Scientist: A tyrosine sits on a helix in the target's site, among several arginines. The target is an AlpA family phage regulatory protein from Sphaerotilus, or possibly one domain of it.

Its sequence is: MVSNTHPQATATPAPAEAKPDRLIRLAEVETLTGLKKSSLYNLLRAGKFVKPVRLSSRCTAWSYAAVQAWIQARITEAEAQQ

The starting 93-residue minibinder is: SYEEEAERALKEAKKNGGKVSIDAKSLVEKYGIEDLKDLLADKLHEEYGVEWDMVGVESVRAEDGRLVFIFKDLDDEAFKKLMKVLFKIRRQQ

Here is the predicted structure of the unmutated complex.
Amino acid sequence: MVSNTHPQATATPAPAEAKPDRLIRLAEVETLTGLKKSSLYNLLRAGKFVKPVRLSSRCTAWSYAAVQAWIQARITEAEAQQ
Amino acid sequence: SYEEEAERALKEAKKNGGKVSIDAKSLVEKYGIEDLKDLLADKLHEEYGVEWDMVGVESVRAEDGRLVFIFKDLDDEAFKKLMKVLFKIRRQQ
């Protein structure tokens, strides 16, 4: 039996690994934000929404993490206006 | 004008539940449908900054020298921009 105490193994636990981001398509962005397509495009044209990633000629996607951060920023801003 | 023709196509699509048929024999003969969709999408982005997903195209197929589009959640302005791109490319043939 190895009697070595695991001092190195019991050191500060590693931080929880961040989950990988994923790309999401317009339909999921609408679901997450509660905004219709036309509203999202107006915000995009105004520079007020997450810039998408153009994956191919006919395929546009968004970072899930970036959309979630955008949503949280809106909630935080609304709470600050109270 | 292309704008007027796009307006007429929009009225047709809305009248027919999102379905519109566009005379495009030369384009149908020159391109496979997937390549044509890519061309339209690239020009739409280049000329108007509109992404393909924004338009609401559910399907495109060729029938007797016509392109038959079916749209879902059609956005009027994006639709008209797509049509103008199509008409311009068609004219260049």

Colleague: Every structure and effect on binding here comes from computation, not experiment. Each design mutates the incumbent, the best binder so far.

Scientist: Binder H45 packs on target R54. How does H45W affect recognition of the target?

Colleague: Predicted recognition is essentially the same, so the incumbent stays. Tryptophan still packs on R54, though binder E51 and D53 lose polar contacts.

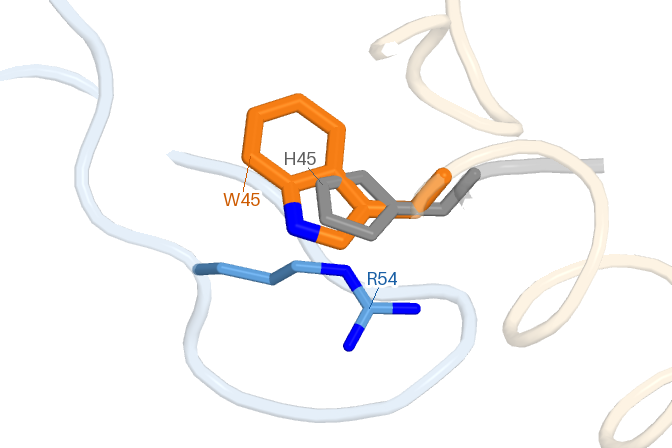
H45W beside target R54, with the old side chain gray, the new one orange and target residues blue. Dashes in these pictures mark polar contacts in a single prediction; the text follows the consensus of the predictions, so the two can differ.

Scientist: Binder D38 touches target S57 and forms a salt bridge with R58. Would D38N make binding worse or better?

Colleague: Neither, in the prediction, so we keep aspartate. Asparagine still touches S57 and hydrogen-bonds to R58, suggesting the charge is dispensable.

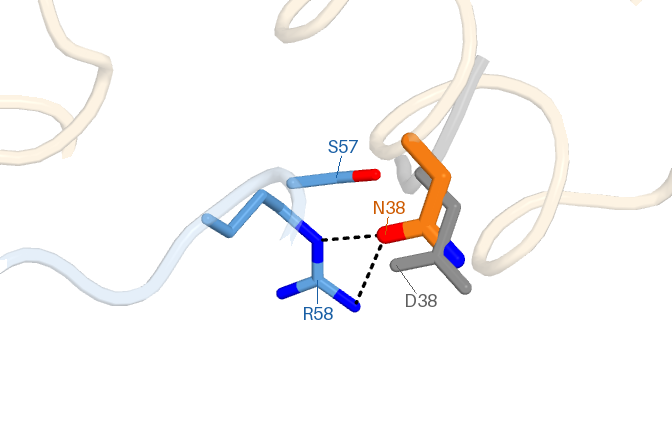
D38N with target S57 and R58.

Scientist: Binder A41 lies against target S57. What does A41Y do to binding?

Colleague: Decline, and the predicted drop is large. No reliable pose emerges. There is probably too little room for a ring where this helix meets the target's loop.

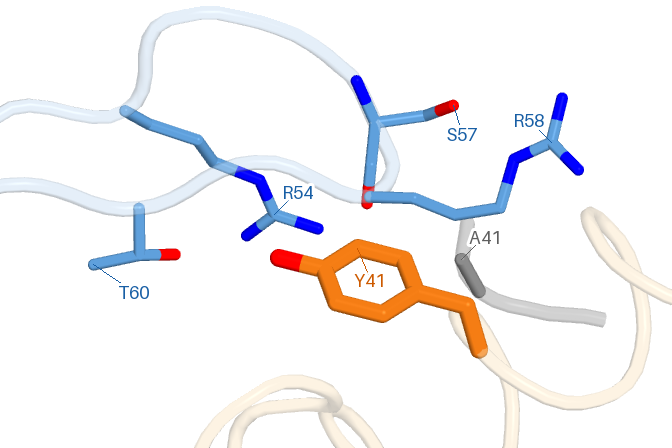
A41Y with target R54, S57, R58 and T60.

Scientist: Binder D42 pairs with target R54 and hydrogen-bonds to S57. What happens to recognition with D42P?

Colleague: Predicted recognition suffers. Proline merely rests on S57, and binder D38 loses its contact there. Proline cannot supply those polar bonds and may also distort the helix.

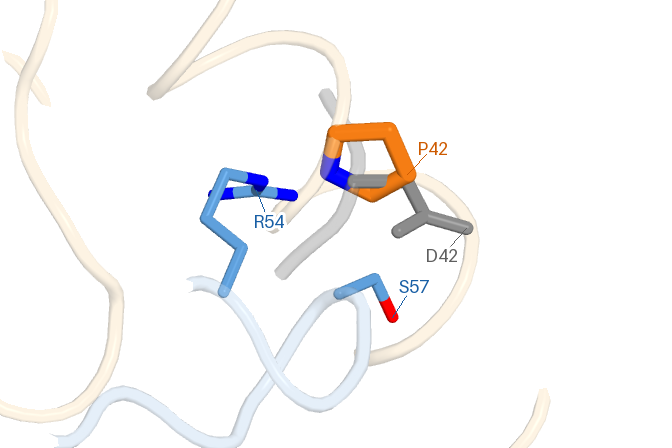
D42P with target R54 and S57.

Scientist: Binder W52 packs on target R58. Would W52F be worse or better?

Colleague: Worse, as modelled. Phenylalanine still meets R58, and binder D53 gains contact with target C59, so the contacts don't explain it. Perhaps the larger ring covers the arginine better.

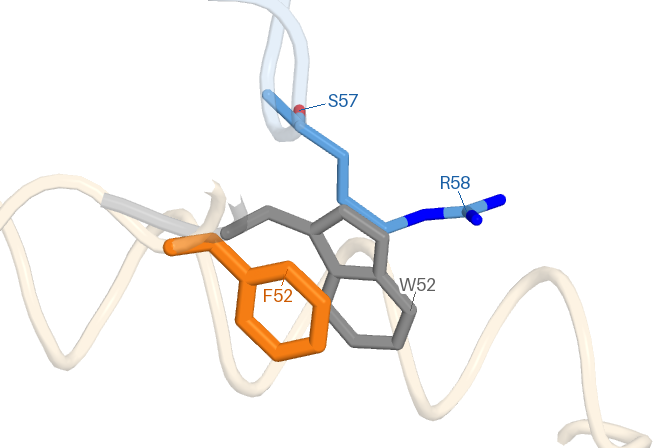
W52F with target S57 and R58.

Scientist: Back to binder D42 and its bonds to target R54 and S57. What is the consequence of D42N?

Colleague: None to speak of is predicted, and the incumbent stands. Asparagine hydrogen-bonds to R54, while binder D38 picks up a hydrogen bond to S57. A small polar residue seems sufficient, charged or not.

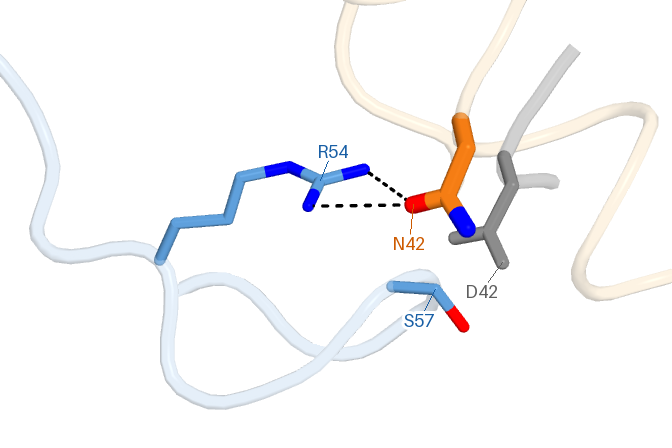
D42N with target R54 and S57.

Scientist: Binder E34 and D38 both form salt bridges with target R58, and D38 touches S57. How does recognition fare with E34I plus D38A?

Colleague: It suffers badly in the prediction, with no dependable pose. Stripping both polar partners from R58 is a plausible cause, but neither mutation can be blamed individually.

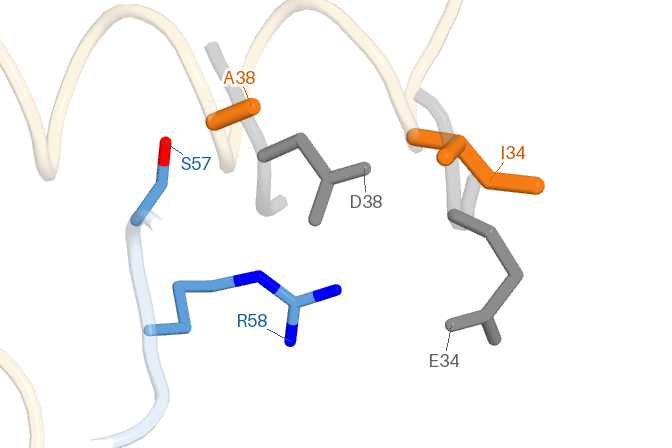
D38A and E34I with target S57 and R58.

Scientist: Binder D75 only grazes target K37 and S38. Would D75Q hurt or help?

Colleague: It is predicted to help, and becomes the incumbent. Glutamine packs on target S38 and Y41, its extra length apparently reaching a surface that aspartate misses.

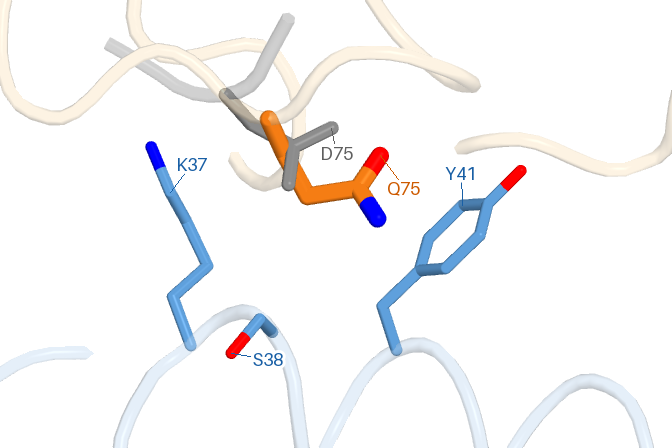
D75Q with target K37, S38 and Y41.

Scientist: Binder E51 packs on target R54 and T60, with a salt bridge to the former and a hydrogen bond to the latter. A verdict on E51Y?

Colleague: Improvement, as computed, so it carries forward. Tyrosine keeps that packing and extends it to target L44 and P52, while binder A41 gains a backbone hydrogen bond to R54. Covering this partly nonpolar patch seems worth more than the salt bridge.

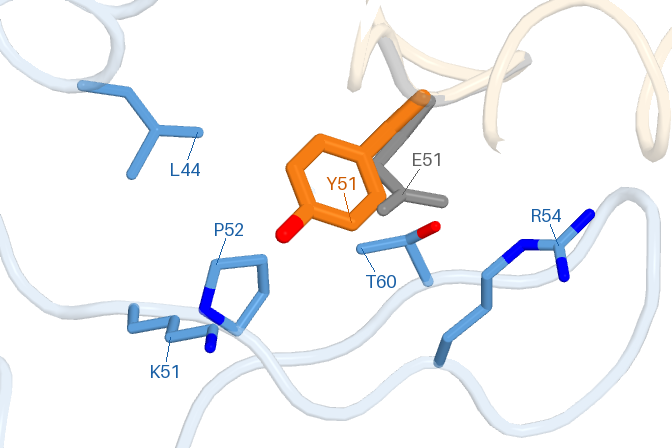
E51Y with target L44, K51, P52, R54 and T60.

Scientist: Binder E34 pairs with target R58, and binder A78 packs on target Y41. How do E34H and A78I together affect recognition?

Colleague: Predicted recognition suffers. Histidine hydrogen-bonds to R58 and isoleucine still meets Y41, but binder M54 loses contact with target L40. Either the lost charge or the added bulk could be responsible.

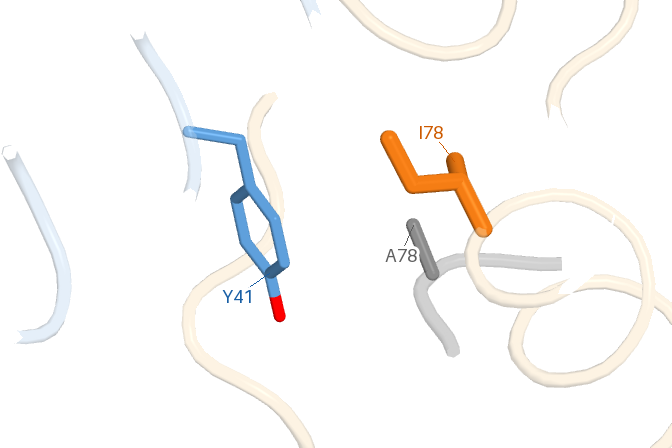
A78I with target Y41.

Scientist: Binder Q92 has no lasting contact with the target. Is Q92E worse or better?

Colleague: Neither, by prediction, so it isn't adopted. Glutamate makes no steady contact either, and probably lies too far away to feel the arginines much.

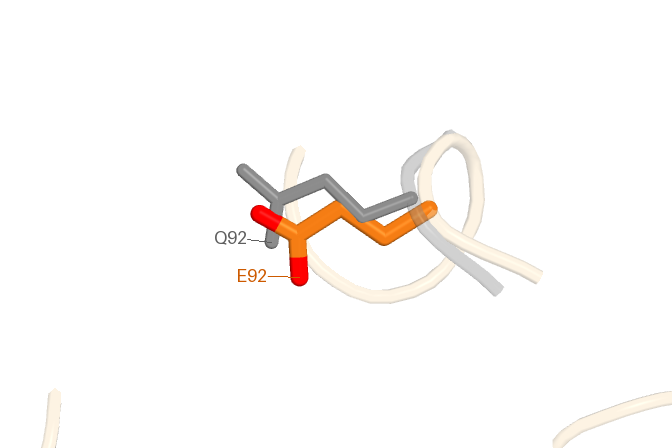
Q92E, with no target residue near enough to draw.

Scientist: Binder I33, in the third helix, also lacks a steady target contact. The consequence of I33L?

Colleague: Essentially none is predicted, and isoleucine stays. Leucine is similarly hydrophobic and likewise remains off the interface.

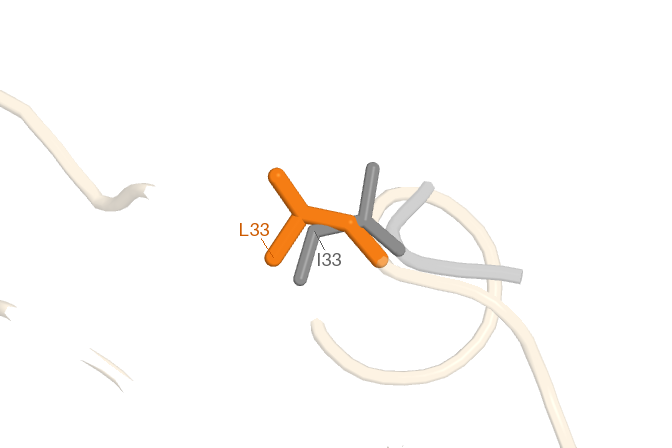
I33L, with no target residue close enough to show.

Scientist: Binder K37 packs on target R58, bringing like charges together. What does K37N do for recognition?

Colleague: Modelled recognition looks much the same, so lysine remains. Asparagine keeps the packing without the charge, suggesting that the repulsion costs little.

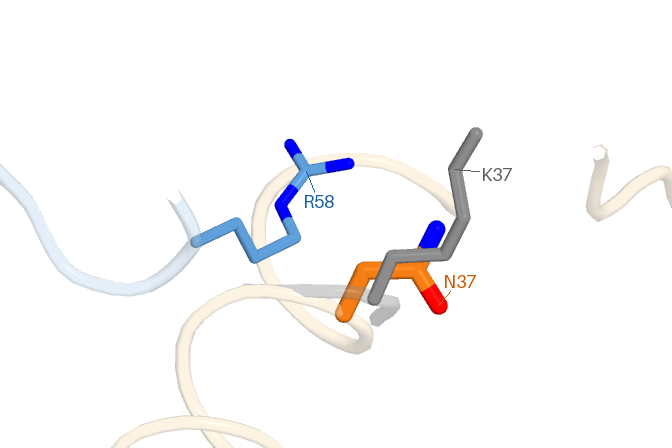
K37N with target R58.

Scientist: Binder L74 has no steady target contact, while binder K81 hydrogen-bonds to target Y41 and sits near the positive R45. Would L74P with K81F be worse or better?

Colleague: Better in the prediction, and both enter the incumbent. Proline stays off the target, and phenylalanine only brushes Y41 and R45. However, binder E77 now packs on Y41, and binder Y48 gains a backbone hydrogen bond to R45. Relieved repulsion or a stiffer loop might help, but the credit can't be divided.

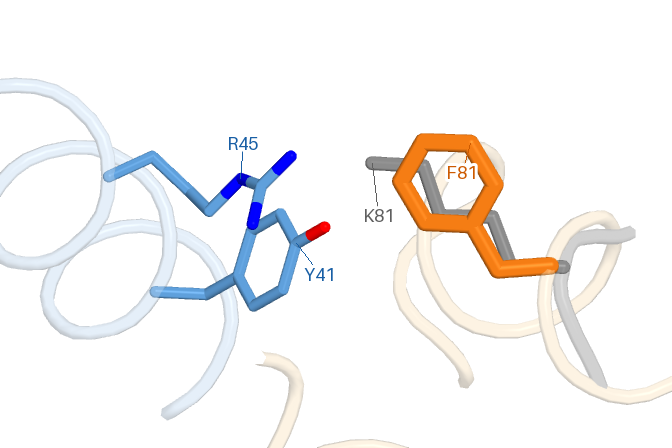
K81F with target Y41 and R45.

Scientist: Binder M54 now nestles against target L40, Y41 and W62. A verdict on M54E?

Colleague: Decline, predicted to be steep. Glutamate retains only Y41, and binder D53, K72 and E77 lose contacts too. This hydrophobic patch likely cannot compensate a charge for the water it must shed.

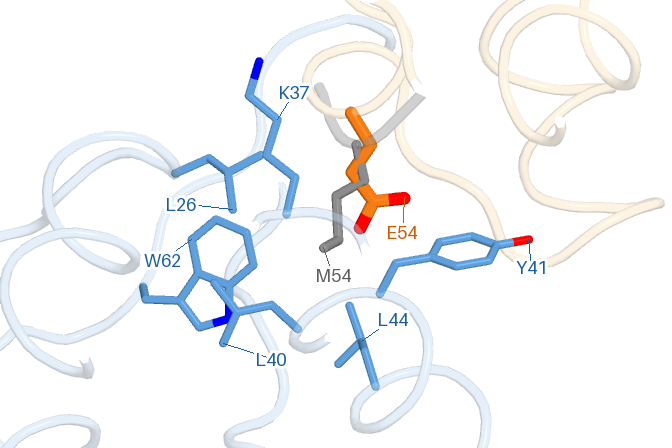
M54E with target L26, K37, L40, Y41, L44 and W62.

Scientist: Binder E77 packs on and hydrogen-bonds to target Y41, and forms a salt bridge with R45. How does E77I affect recognition?

Colleague: It is predicted to suffer. Isoleucine scarcely reaches Y41 and can form neither polar bond, which probably accounts for the loss.

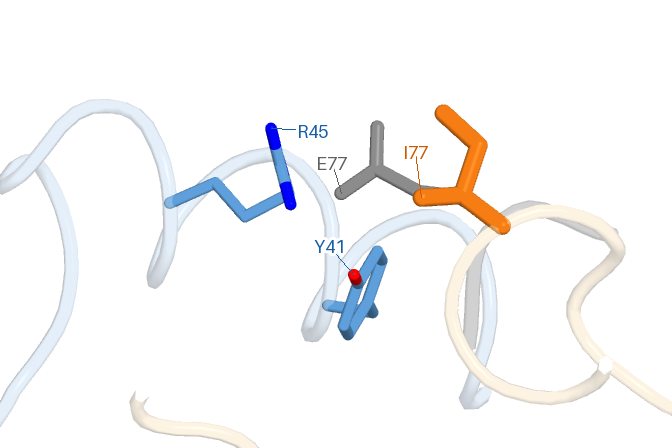
E77I with target Y41 and R45.

Scientist: Return to binder A78, against target Y41. Would A78H be worse or better?

Colleague: Far worse, as modelled. Histidine touches target K37 and Y41, and new polar bonds appear elsewhere. But binder M54 loses target L40, and binder A41 and K72 lose backbone hydrogen bonds. The ring seems to push the binder out of its close fit.

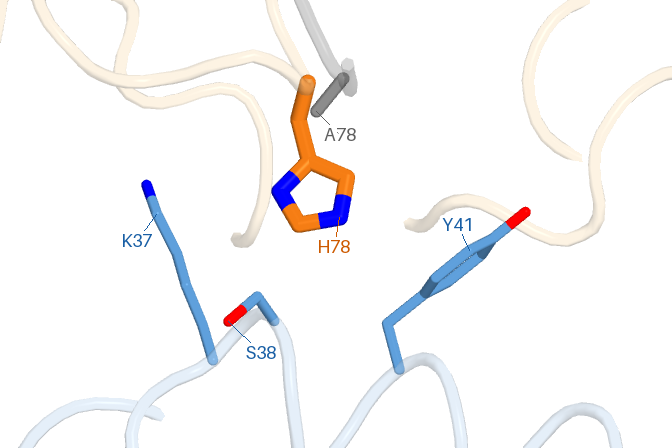
A78H with target K37, S38 and Y41, the old binder laid onto the new pose.

Scientist: Binder D38 still touches target S57 and pairs with R58. A verdict on D38E?

Colleague: Decline, a severe one in the prediction, with no trustworthy pose. Since asparagine is tolerated and glutamate keeps the charge, length is the likely problem.

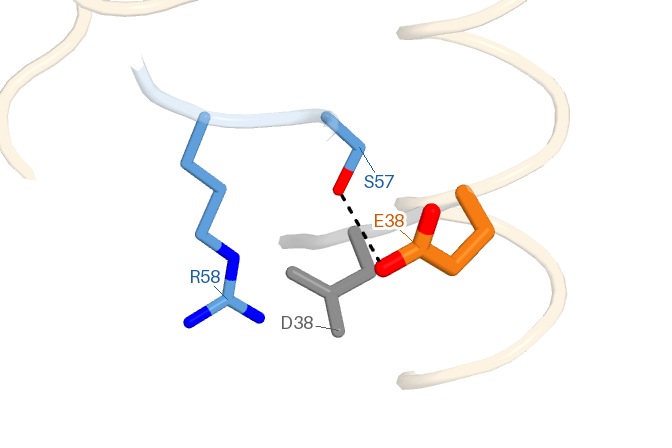
D38E with target S57 and R58.

Scientist: Binder E34 pairs with target R58, and binder E77 engages target Y41 and R45. What happens to recognition with E34Q plus E77K?

Colleague: Predicted recognition suffers. Glutamine hydrogen-bonds to R58, lysine hardly touches Y41, and both salt bridges are gone. A positive charge near R45 looks unfavorable, though this design doesn't separate the two mutations.

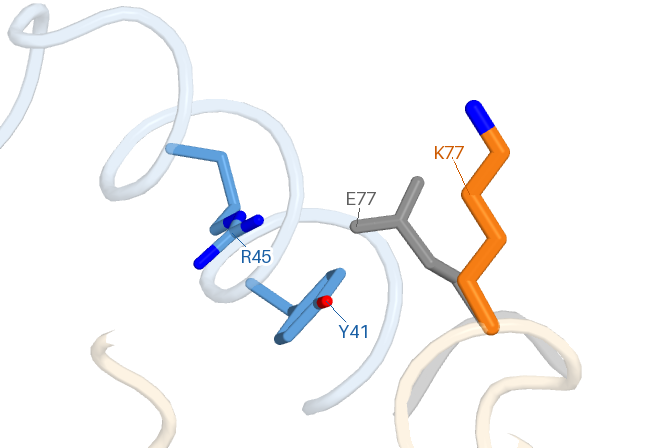
E77K with target Y41 and R45.

Scientist: Which design comes out best overall?

Colleague: The one carrying E51Y, L74P, D75Q and K81F. It is predicted to bind far better than the start, with a confidently modelled interface.

Its sequence is: SYEEEAERALKEAKKNGGKVSIDAKSLVEKYGIEDLKDLLADKLHEEYGVYWDMVGVESVRAEDGRLVFIFKDPQDEAFKFLMKVLFKIRRQQ

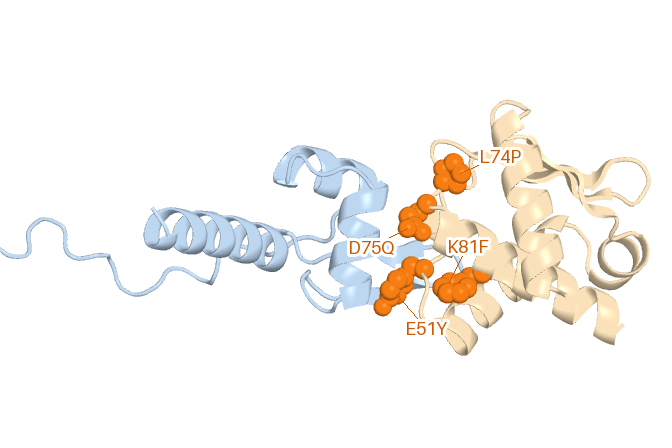
The final complex, with the target pale blue, the binder pale orange and side chains that differ from the start as orange spheres.

Scientist: So what does this target want from a binder?

Colleague: Around target R54, S57 and R58, the predictions favor short polar side chains, aspartate or asparagine, at binder positions 38 and 42, a small residue at 41 and tryptophan at 52. Glutamate at 34 is worth keeping, though it is never mutated alone.

For the target's nonpolar surface, they favor binder Y51 over target L44 and P52, and binder M54 against target L40, Y41 and W62. Around target Y41, they favor glutamine at binder position 75, alanine at 78 and glutamate at 77, which also pairs with target R45. Binder P74 and F81 are supported only as a pair.

They argue against rings at binder positions 41 and 78, extra length at 38, proline at 42, an acid at 54 and losing the glutamate at 77. Despite the target's many arginines, fit often appears to matter more than charge.